The starting design is a 68-residue minibinder with three helices, and modelling gives it no reliable position on its target, a PaaI family thioesterase from Rhodospirillales.

Target sequence: MAVREIVLKHLSGAADWIAPVQNFSSLVGMSMEEWRKDFARIRLDIRPEHANGFGYVHGGVLLTLLDTVSGFSGIHAEEGADPVGCFTVALNTKFISPAHSGTLIAQSHAQGGGKSIFFTYAEIRDEAGKLVATGDGTFRYRRLPPELVEMIKTQL

Starting design: DDDDELEEEIEKARKAAKKAAKAFQERAKETGDESYKYMAQMLEEFLKMDGEDFLLALADLIFSFILS

The predicted pose of the binder on its target:
């Protein structure tokens, strides 16, 4: 379930991730499929803009998927808890197999941490289940501005 | 019906966004931190959008803050 879908569920369900909003997530074309405690999964439908000079998905795109899914996997707030964010401290990535077309699935598990930092393991696989890349992440929890927290809690 | 519930949720979200924009403007004035002014301006622009576009913009704002 996409983070956007989670917000919109509280706001009465809405259309898909289209057009009127310009941000990095939209630019890359990522969508959340599932988000729950210690877990996230996102999808990317491969487009020509993702390709490097040889026609394979650019390593930067793979890094973006790993970074995004990993961060989300550690910050899912239980019902009633204040929302939190994070920022990346480190992401150790291995590029295992190239990808060319179709859909990439990135998923991450939060593997532990403390009050300030959490650790993650994420994988990207293609539709056939072939391992494309891995990432071991270290993230720091971030407090959201109080005004944003209030807005989220009032509507969400 | 479902359309009425969606309109109610849009209106609740608009009211919350207006309140947040005012609070961000005050915080910017009190602290001098331009990031609060930027956030207020974004919310004010979102409030000009049609209901569904407004909800999507609001969701993306929250998304952007979570992974900053």
């Amino acid at each position: 379930m996409a983070v956007r879908e989670i917000v919109l569920k509280h706001l009465s369900g809405a259309a898909d991730w289209i057009a009127p909003v310009q941000n990095f997530s939209s630019l890359v074309g990522m969508s959340m499929e599932e988000w729950r405690k210690d877990f996230a999964r996102i999808r990317l439908d491969i487009r020509p803009e993702h390709a490097n000079g040889f026609g394979y998905v650019h390593g930067g795109v793979l890094l973006t998927l790993l970074d995004t899914v990993s961060g989300f996997s550690g910050i899912h707030a239980e019902e009633g808890a204040d929302p939190v964010g994070c920022f990346t401290v480190a992401l150790n990535t291995k590029f295992i197999s190239p990808a060319h077309s179709g859909t990439l699935i990135a998923q991450s598990h939060a593997q532990g941490g403390g009050k300030s930092i959490f650790f993650t393991y994420a994988e990207i696989r293609d539709e056939a289940g072939k391992l494309v890349a891995t990432g071991d992440g270290t993230f720091r929890y971030r407090r959201l501005p109080p005004e944003l927290v209030e807005m989220i809690k009032t509507q969400l | 019906d479902d359309d009425d519930e969606l309109e109610e949720e849009i209106e609740k979200a608009r009211k919350a966004a207006k309140k947040a924009a005012k609070a961000f403007q005050e915080r910017a004035k009190e602290t001098g931190d331009e990031s609060y002014k930027y956030m207020a301006q974004m919310l004010e622009e979102f409030l000009k959008m049609d209901g569904e576009d407004f909800l999507l913009a609001l969701a993306d704002l929250i998304f952007s803050f979570i992974l900053s």

All structures and binding outcomes here are computed predictions, and none has been measured. Each step makes substitutions in the best binder so far, called the template, and is compared with it.

The first step combines E5K, M42Q and I66M, and brings a predicted gain. The binder now has a defined pose. Its M66, in helix 3, lies against the target's W35, I75 and L144 and forms a backbone hydrogen bond with target C86, on a strand. The binder's K5 and Q42 make no consistent contact, so the flexible, hydrophobic methionine is the likeliest contributor, although it is not tested alone. This design becomes the template.

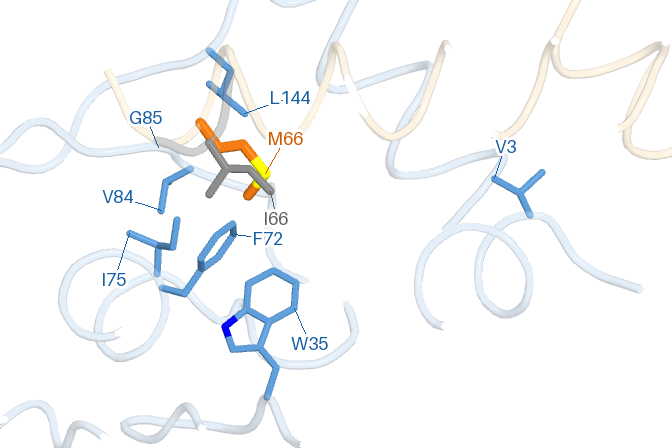
I66M near target W35, I75 and L144, with the old side chain gray, the new one orange and target residues blue. The close-ups each come from a single predicted structure, whose polar contacts are dashed; only those that persist from model to model count as bonds in the text.

Next come M49E and L67R, which leave predicted binding about the same. Both sit in binder loops. Position 49 touches target P20 with either side chain. Where leucine rested on the target's T68, G71 and F72, arginine keeps the latter two, reaches C86 and F139, hydrogen-bonds to T88 and forms a salt bridge with target D67. Burying charged groups costs them their water, which may offset the new bonds. The template stays.

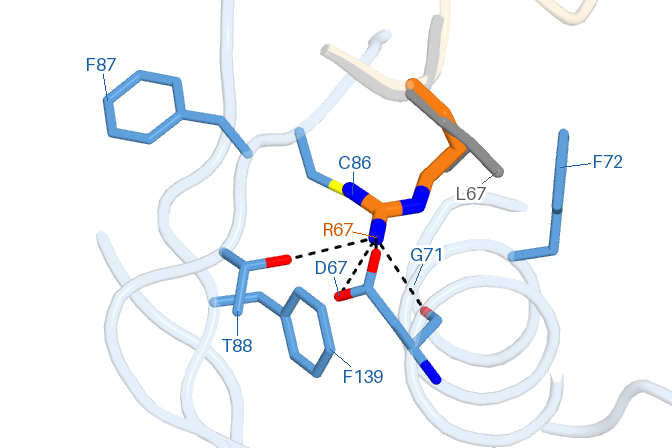
L67R among target D67, F72, T88 and F139.

With I62P and F63N in helix 3, the modelled interface again scores about level. Binder position 62 trades the target's I152 and L156 for F72, while position 63 gives up L11, W35 and F72 for S25. Proline usually disturbs a helix and asparagine offers little hydrophobic surface, so a loss would be reasonable to expect; the contacts do not explain its absence. Neither substitution is kept.

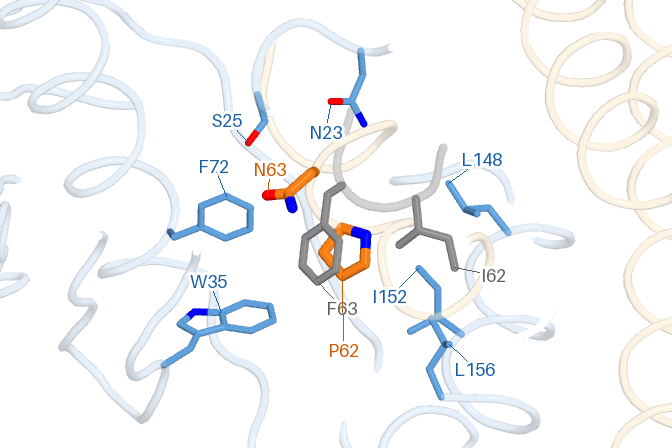
I62P and F63N with target S25, W35, F72, I152 and L156.

The pair S35Q and I62L is predicted to stabilize the complex. Binder position 35, in helix 2, has no lasting target contact before or after. At 62, leucine lies along the target's C-terminal helix at M151, I152 and Q155, where isoleucine met I152 and L156. The binder's F63 now reaches target L156, and its M66 reaches I152. Leucine branches farther from the backbone and may let these neighbours fit together better. Both substitutions enter the template.

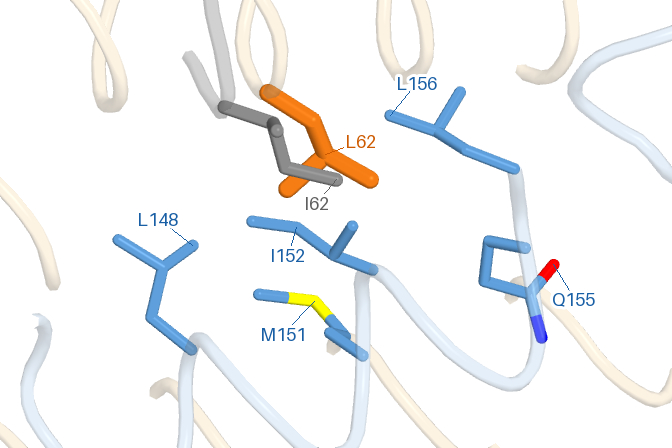
I62L beside target M151, I152, Q155 and L156.

E9Q, F63E and F65L together give a predicted loss. The binder's F63 had been nestled among target W35, F72 and L156; glutamate retains only F72 and hydrogen-bonds to S25. Binder L65 still touches target L148 but lacks the earlier backbone hydrogen bond to R142, and position 9 is marginal in both forms. Since the design with neutral asparagine at 63 held level, a charge near this hydrophobic patch is a plausible cost, as is the change at 65. The template is unchanged.

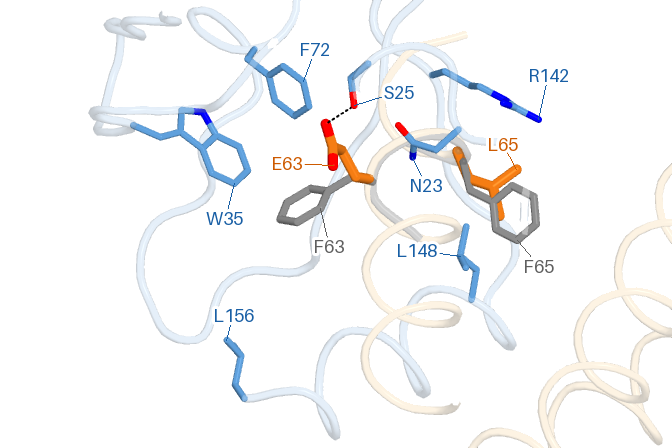
F63E and F65L with target S25, W35, F72, R142 and L148.

When A23H and R27H are made in helix 1, the modelled interface deteriorates. Both positions face target E147. Histidine at 23 keeps alanine's contact with it and adds a hydrogen bond, but histidine at 27 loses arginine's salt bridge and makes no dependable contact in its place. Shorter and mostly uncharged, it probably cannot span the gap. The pair is set aside.

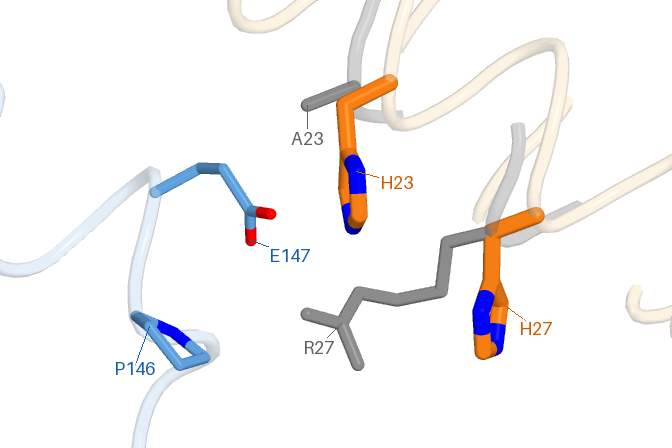
A23H and R27H near target P146 and E147.

F63Y with L67F makes no appreciable predicted difference. Tyrosine at binder 63 keeps the target's W35, F72 and L156, suggesting room for a hydroxyl. Phenylalanine at binder 67 retains leucine's partners and extends to target D67, C86 and F139, while the binder loses touch with target V7 at one position and regains it at another. Both sites appear to accept these rings without net benefit, and the template stands.

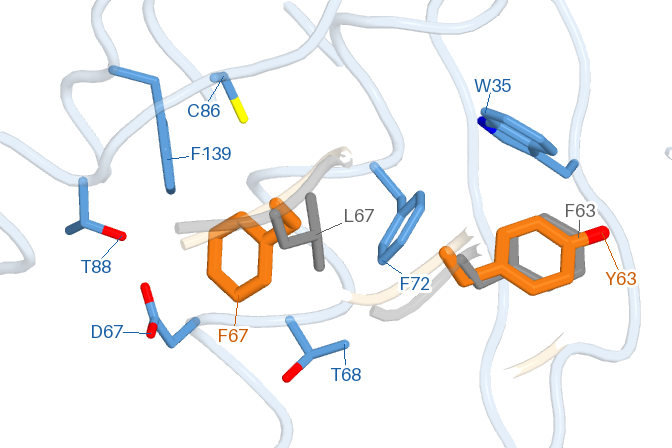
F63Y and L67F with target W35, D67, F72, C86 and F139.

The following step, A16L with L67K, yields a predicted gain. In helix 1, alanine only grazed target M151, whereas leucine reaches E150 and T154, and the nearby binder K19 forms a salt bridge with E150. The binder's K67 lays its hydrocarbon stem along target G71, F72 and F139, pairs with target D67 and hydrogen-bonds to T88. That suits a hydrophobic site with a polar end. Arginine made similar bonds in a step with no gain, however, so L16 may matter as much or more. Both are carried forward.

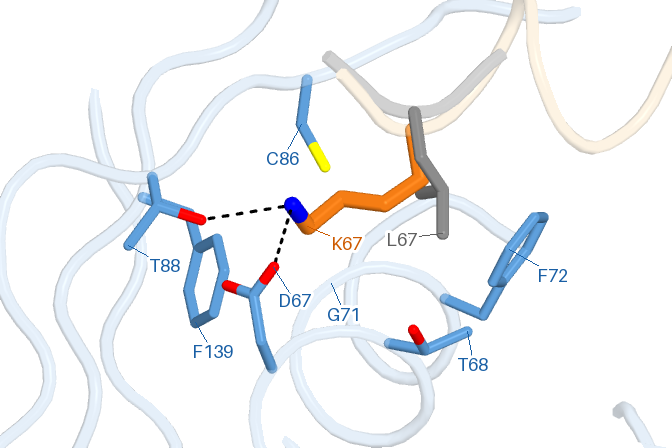
L67K among target D67, G71, F72, T88 and F139.

F46Q, made alone in helix 2, improves the modelled interface. Phenylalanine leaned on the target's loop residue Q22; glutamine keeps that contact and adds a hydrogen bond. Farther off, binder D60 gains a hydrogen bond to target H10. The gain belongs to this substitution, though it may come from removing a bulky ring at a polar edge as much as from any new bond. Q46 joins the template.

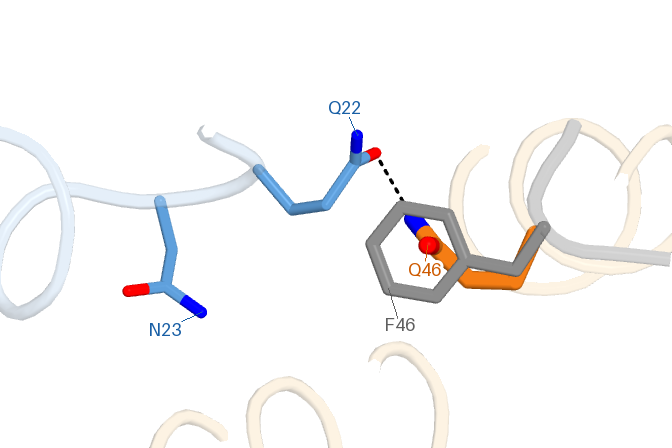
F46Q beside target Q22 and N23.

E45D, Q46E and M66V produce a large predicted loss. Binder position 45 loses its faint contact with target Q22, and 46 loses its hydrogen bond to that residue. Valine at 66 preserves the backbone bond to target C86 and still meets F72 and I75, but no longer reaches W35 or I152. A short, branched side chain probably underfills this pocket, although the new charge at 46 may also contribute. None is retained.

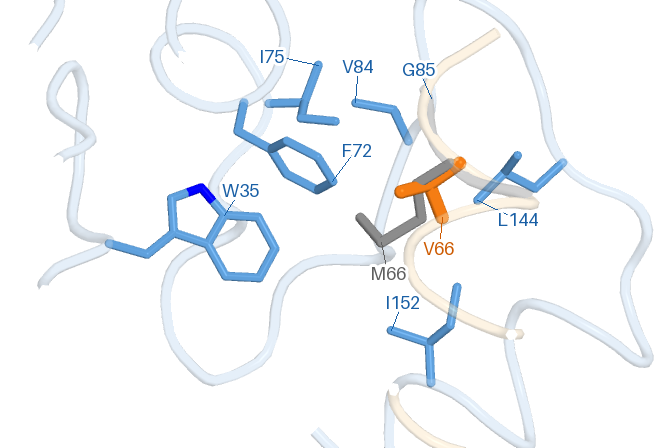
M66V among target W35, F72, I75 and I152.

S68A, at the binder's C-terminus, is predicted to be roughly neutral. Serine's hydrogen bond to target R142 gives way to alanine contacts with F87 and R142, while the backbone bond to target C86 persists. The hydroxyl therefore seems dispensable, and the main chain may be what counts here. The template keeps serine.

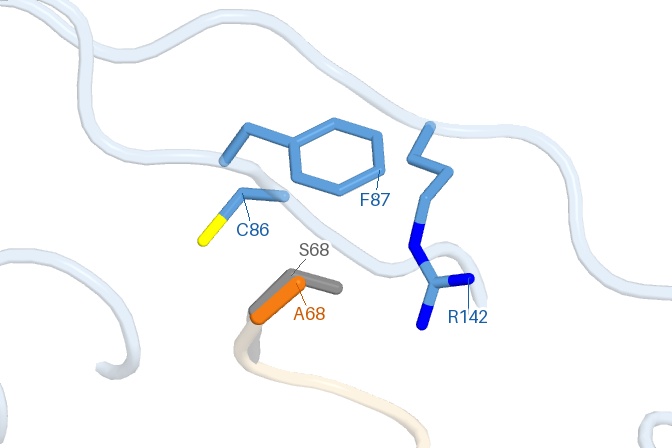
S68A beside target C86, F87 and R142.

The set L6Y, E9Y, A13G and L62M is predicted to destabilize the complex. Binder position 6 moves from target I6 to R4 and V7. Position 9 leaves target V3 for V7, L11, W17 and Q155, hydrogen-bonding to the last two. Binder M62 keeps leucine's partners and adds target L156, and position 13 still only brushes Q155. More contact is evidently no guarantee: glycine may weaken helix 1, and binder Q46 loses its hold on target Q22. The causes cannot be separated, and the set is dropped.

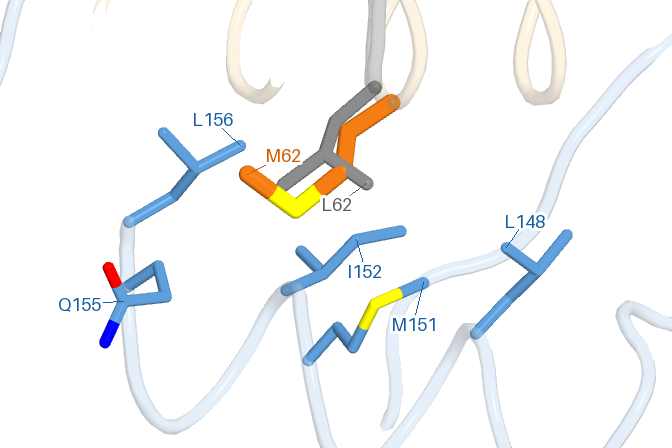
L62M beside target M151, I152, Q155 and L156.

After D2M, predicted binding is essentially unchanged. The binder's aspartate hydrogen-bonded to the backbone of target M1, which methionine merely skims. Chain ends are often mobile, so this bond is probably worth little. D2 remains in the template.

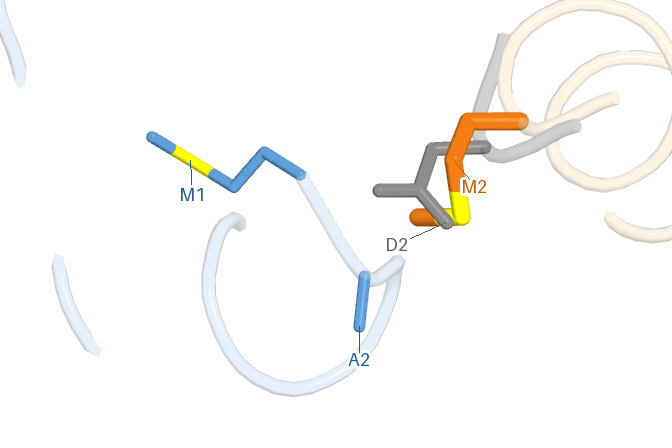
D2M near target M1 and A2.

With A17H, A23P and M66D, the modelled interface deteriorates sharply. The binder can no longer be placed reliably, so only the old contacts can guide us. Its A17 was just within reach of target M151, A23 rested on E147, and M66 sat among W35, F72, I75 and I152. Aspartate would put a charge into that hydrophobic pocket, and proline could kink helix 1; either might suffice. The template is retained.

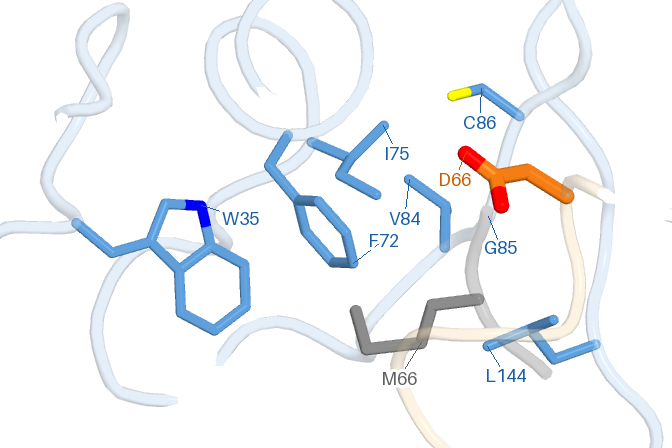
M66D near target W35, F72, I75 and C86, with the variant laid onto the earlier design's pose.

E9L, A17R, F24M and M39Q likewise cause a large predicted loss. Again no trustworthy pose emerges. In the template, binder F24 covers target P145, E147 and L148, binder M39 also meets L148, and E9 touches target V3. The substitutions may erode the hydrophobic cover over target L148, while arginine at binder 17 may crowd the space near target M151. All are discarded.

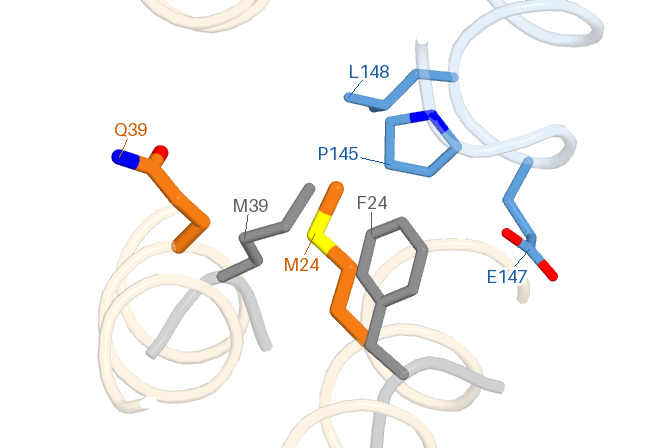
F24M and M39Q with target P145, E147 and L148.

Combining E9H, R27Y, E45S and Q46A is predicted to stabilize the complex. Binder H9 keeps target V3, adds M1 and T154, and hydrogen-bonds to Q155, linking the two ends of the target chain. Binder Y27 replaces the salt bridge to target E147 with a hydrogen bond and close contact, so reach may matter more than charge there. Binder S45 is only just in contact with target P20, and A46 lets go of Q22. That hydrogen bond is thus not essential, which fits the idea that F46Q helped by removing the ring. The whole group becomes the new template.

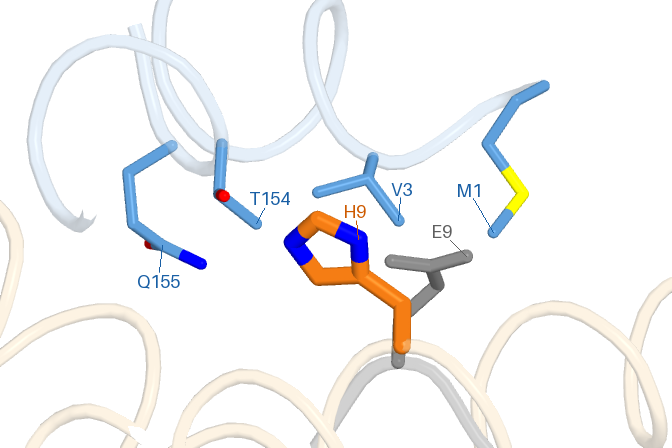
E9H with target M1, V3, T154 and Q155.

A20G with F24Y leads to a steep predicted loss. The pose shifts. Binder A20 had sat snugly against target E147 and M151, whereas glycine makes only glancing contacts. Tyrosine at 24 keeps target P145 but exchanges E147 for L148, and helix 1 loses contacts with target T154 and its salt bridge to E150. Losing the methyl group may loosen both the helix and its fit, though the added hydroxyl could also drive the shift. Neither is kept.

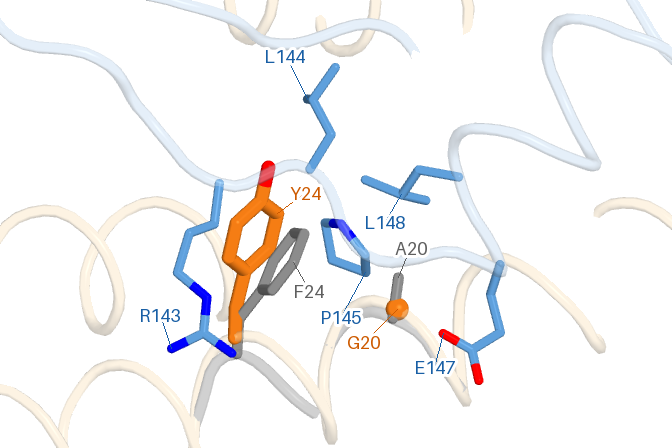
A20G and F24Y near target P145, E147 and L148, with the old binder laid onto the new pose.

K5R and A20E are predicted to destabilize the complex substantially. Binder position 5 stays clear of the target, which points to position 20. Glutamate there still meets target E147 and M151 but brings its negative charge close to E150, and binder Y27 loses its bond to E147. Repulsion and crowding are likely causes. Together with the glycine result, this suggests that position 20 suits alanine's small, neutral side chain. The template stays as it is.

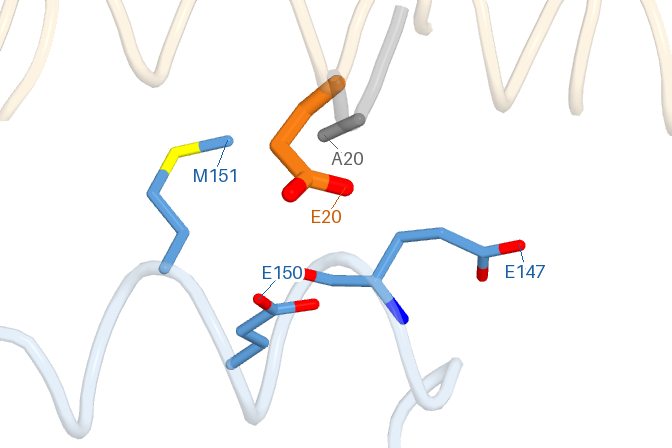
A20E beside target E147, E150 and M151.

The best design overall is the template formed by the E9H, R27Y, E45S and Q46A step, which also carries E5K, A16L, S35Q, M42Q, I62L, M66M's parent substitution I66M and L67K. It has a confidently modelled interface and is predicted to bind far better than the start.

Final design: DDDDKLEEHIEKARKLAKKAAKAFQEYAKETGDEQYKYMAQQLESALKMDGEDFLLALADLLFSFMKS

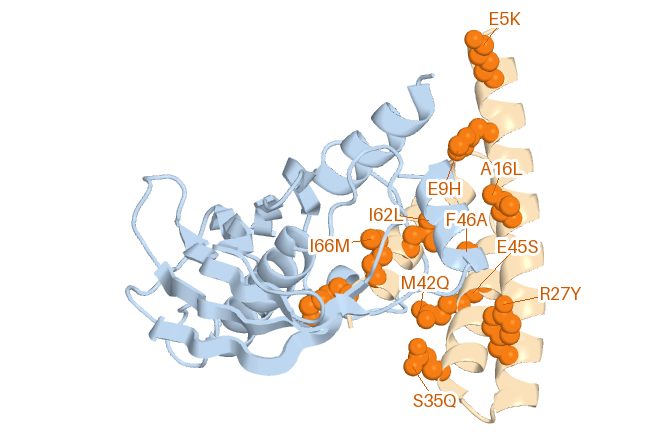
The whole final complex, with the target pale blue, the binder pale orange and side chains that differ from the start as orange spheres.

The predictions favor a binder that engages two regions of this target, with the caution that most substitutions were tested in groups. One is the hydrophobic surface around target W35, F72, I75 and I152. It is best served by a long, flexible methionine at binder 66, with leucine at 62 and an aromatic ring at 63 alongside. The backbone at binder 66 and 68 pairs with target C86. Binder 67 is tolerant, with lysine in the best design reaching target D67 and T88.

The other is the target's C-terminal helix, against which binder helix 1 lies. Here the predictions favor histidine at binder 9 for target Q155, leucine at 16 for E150 and T154, lysine at 19 for E150, alanine at 20 and 23, phenylalanine at 24 over P145, and a side chain at 27 long enough to bond with E147. At the edge near target Q22, binder 46 appears better without an aromatic ring. The predictions argue against short or charged side chains at binder 66, acids at 20 or 63, and glycine or proline within helix 1.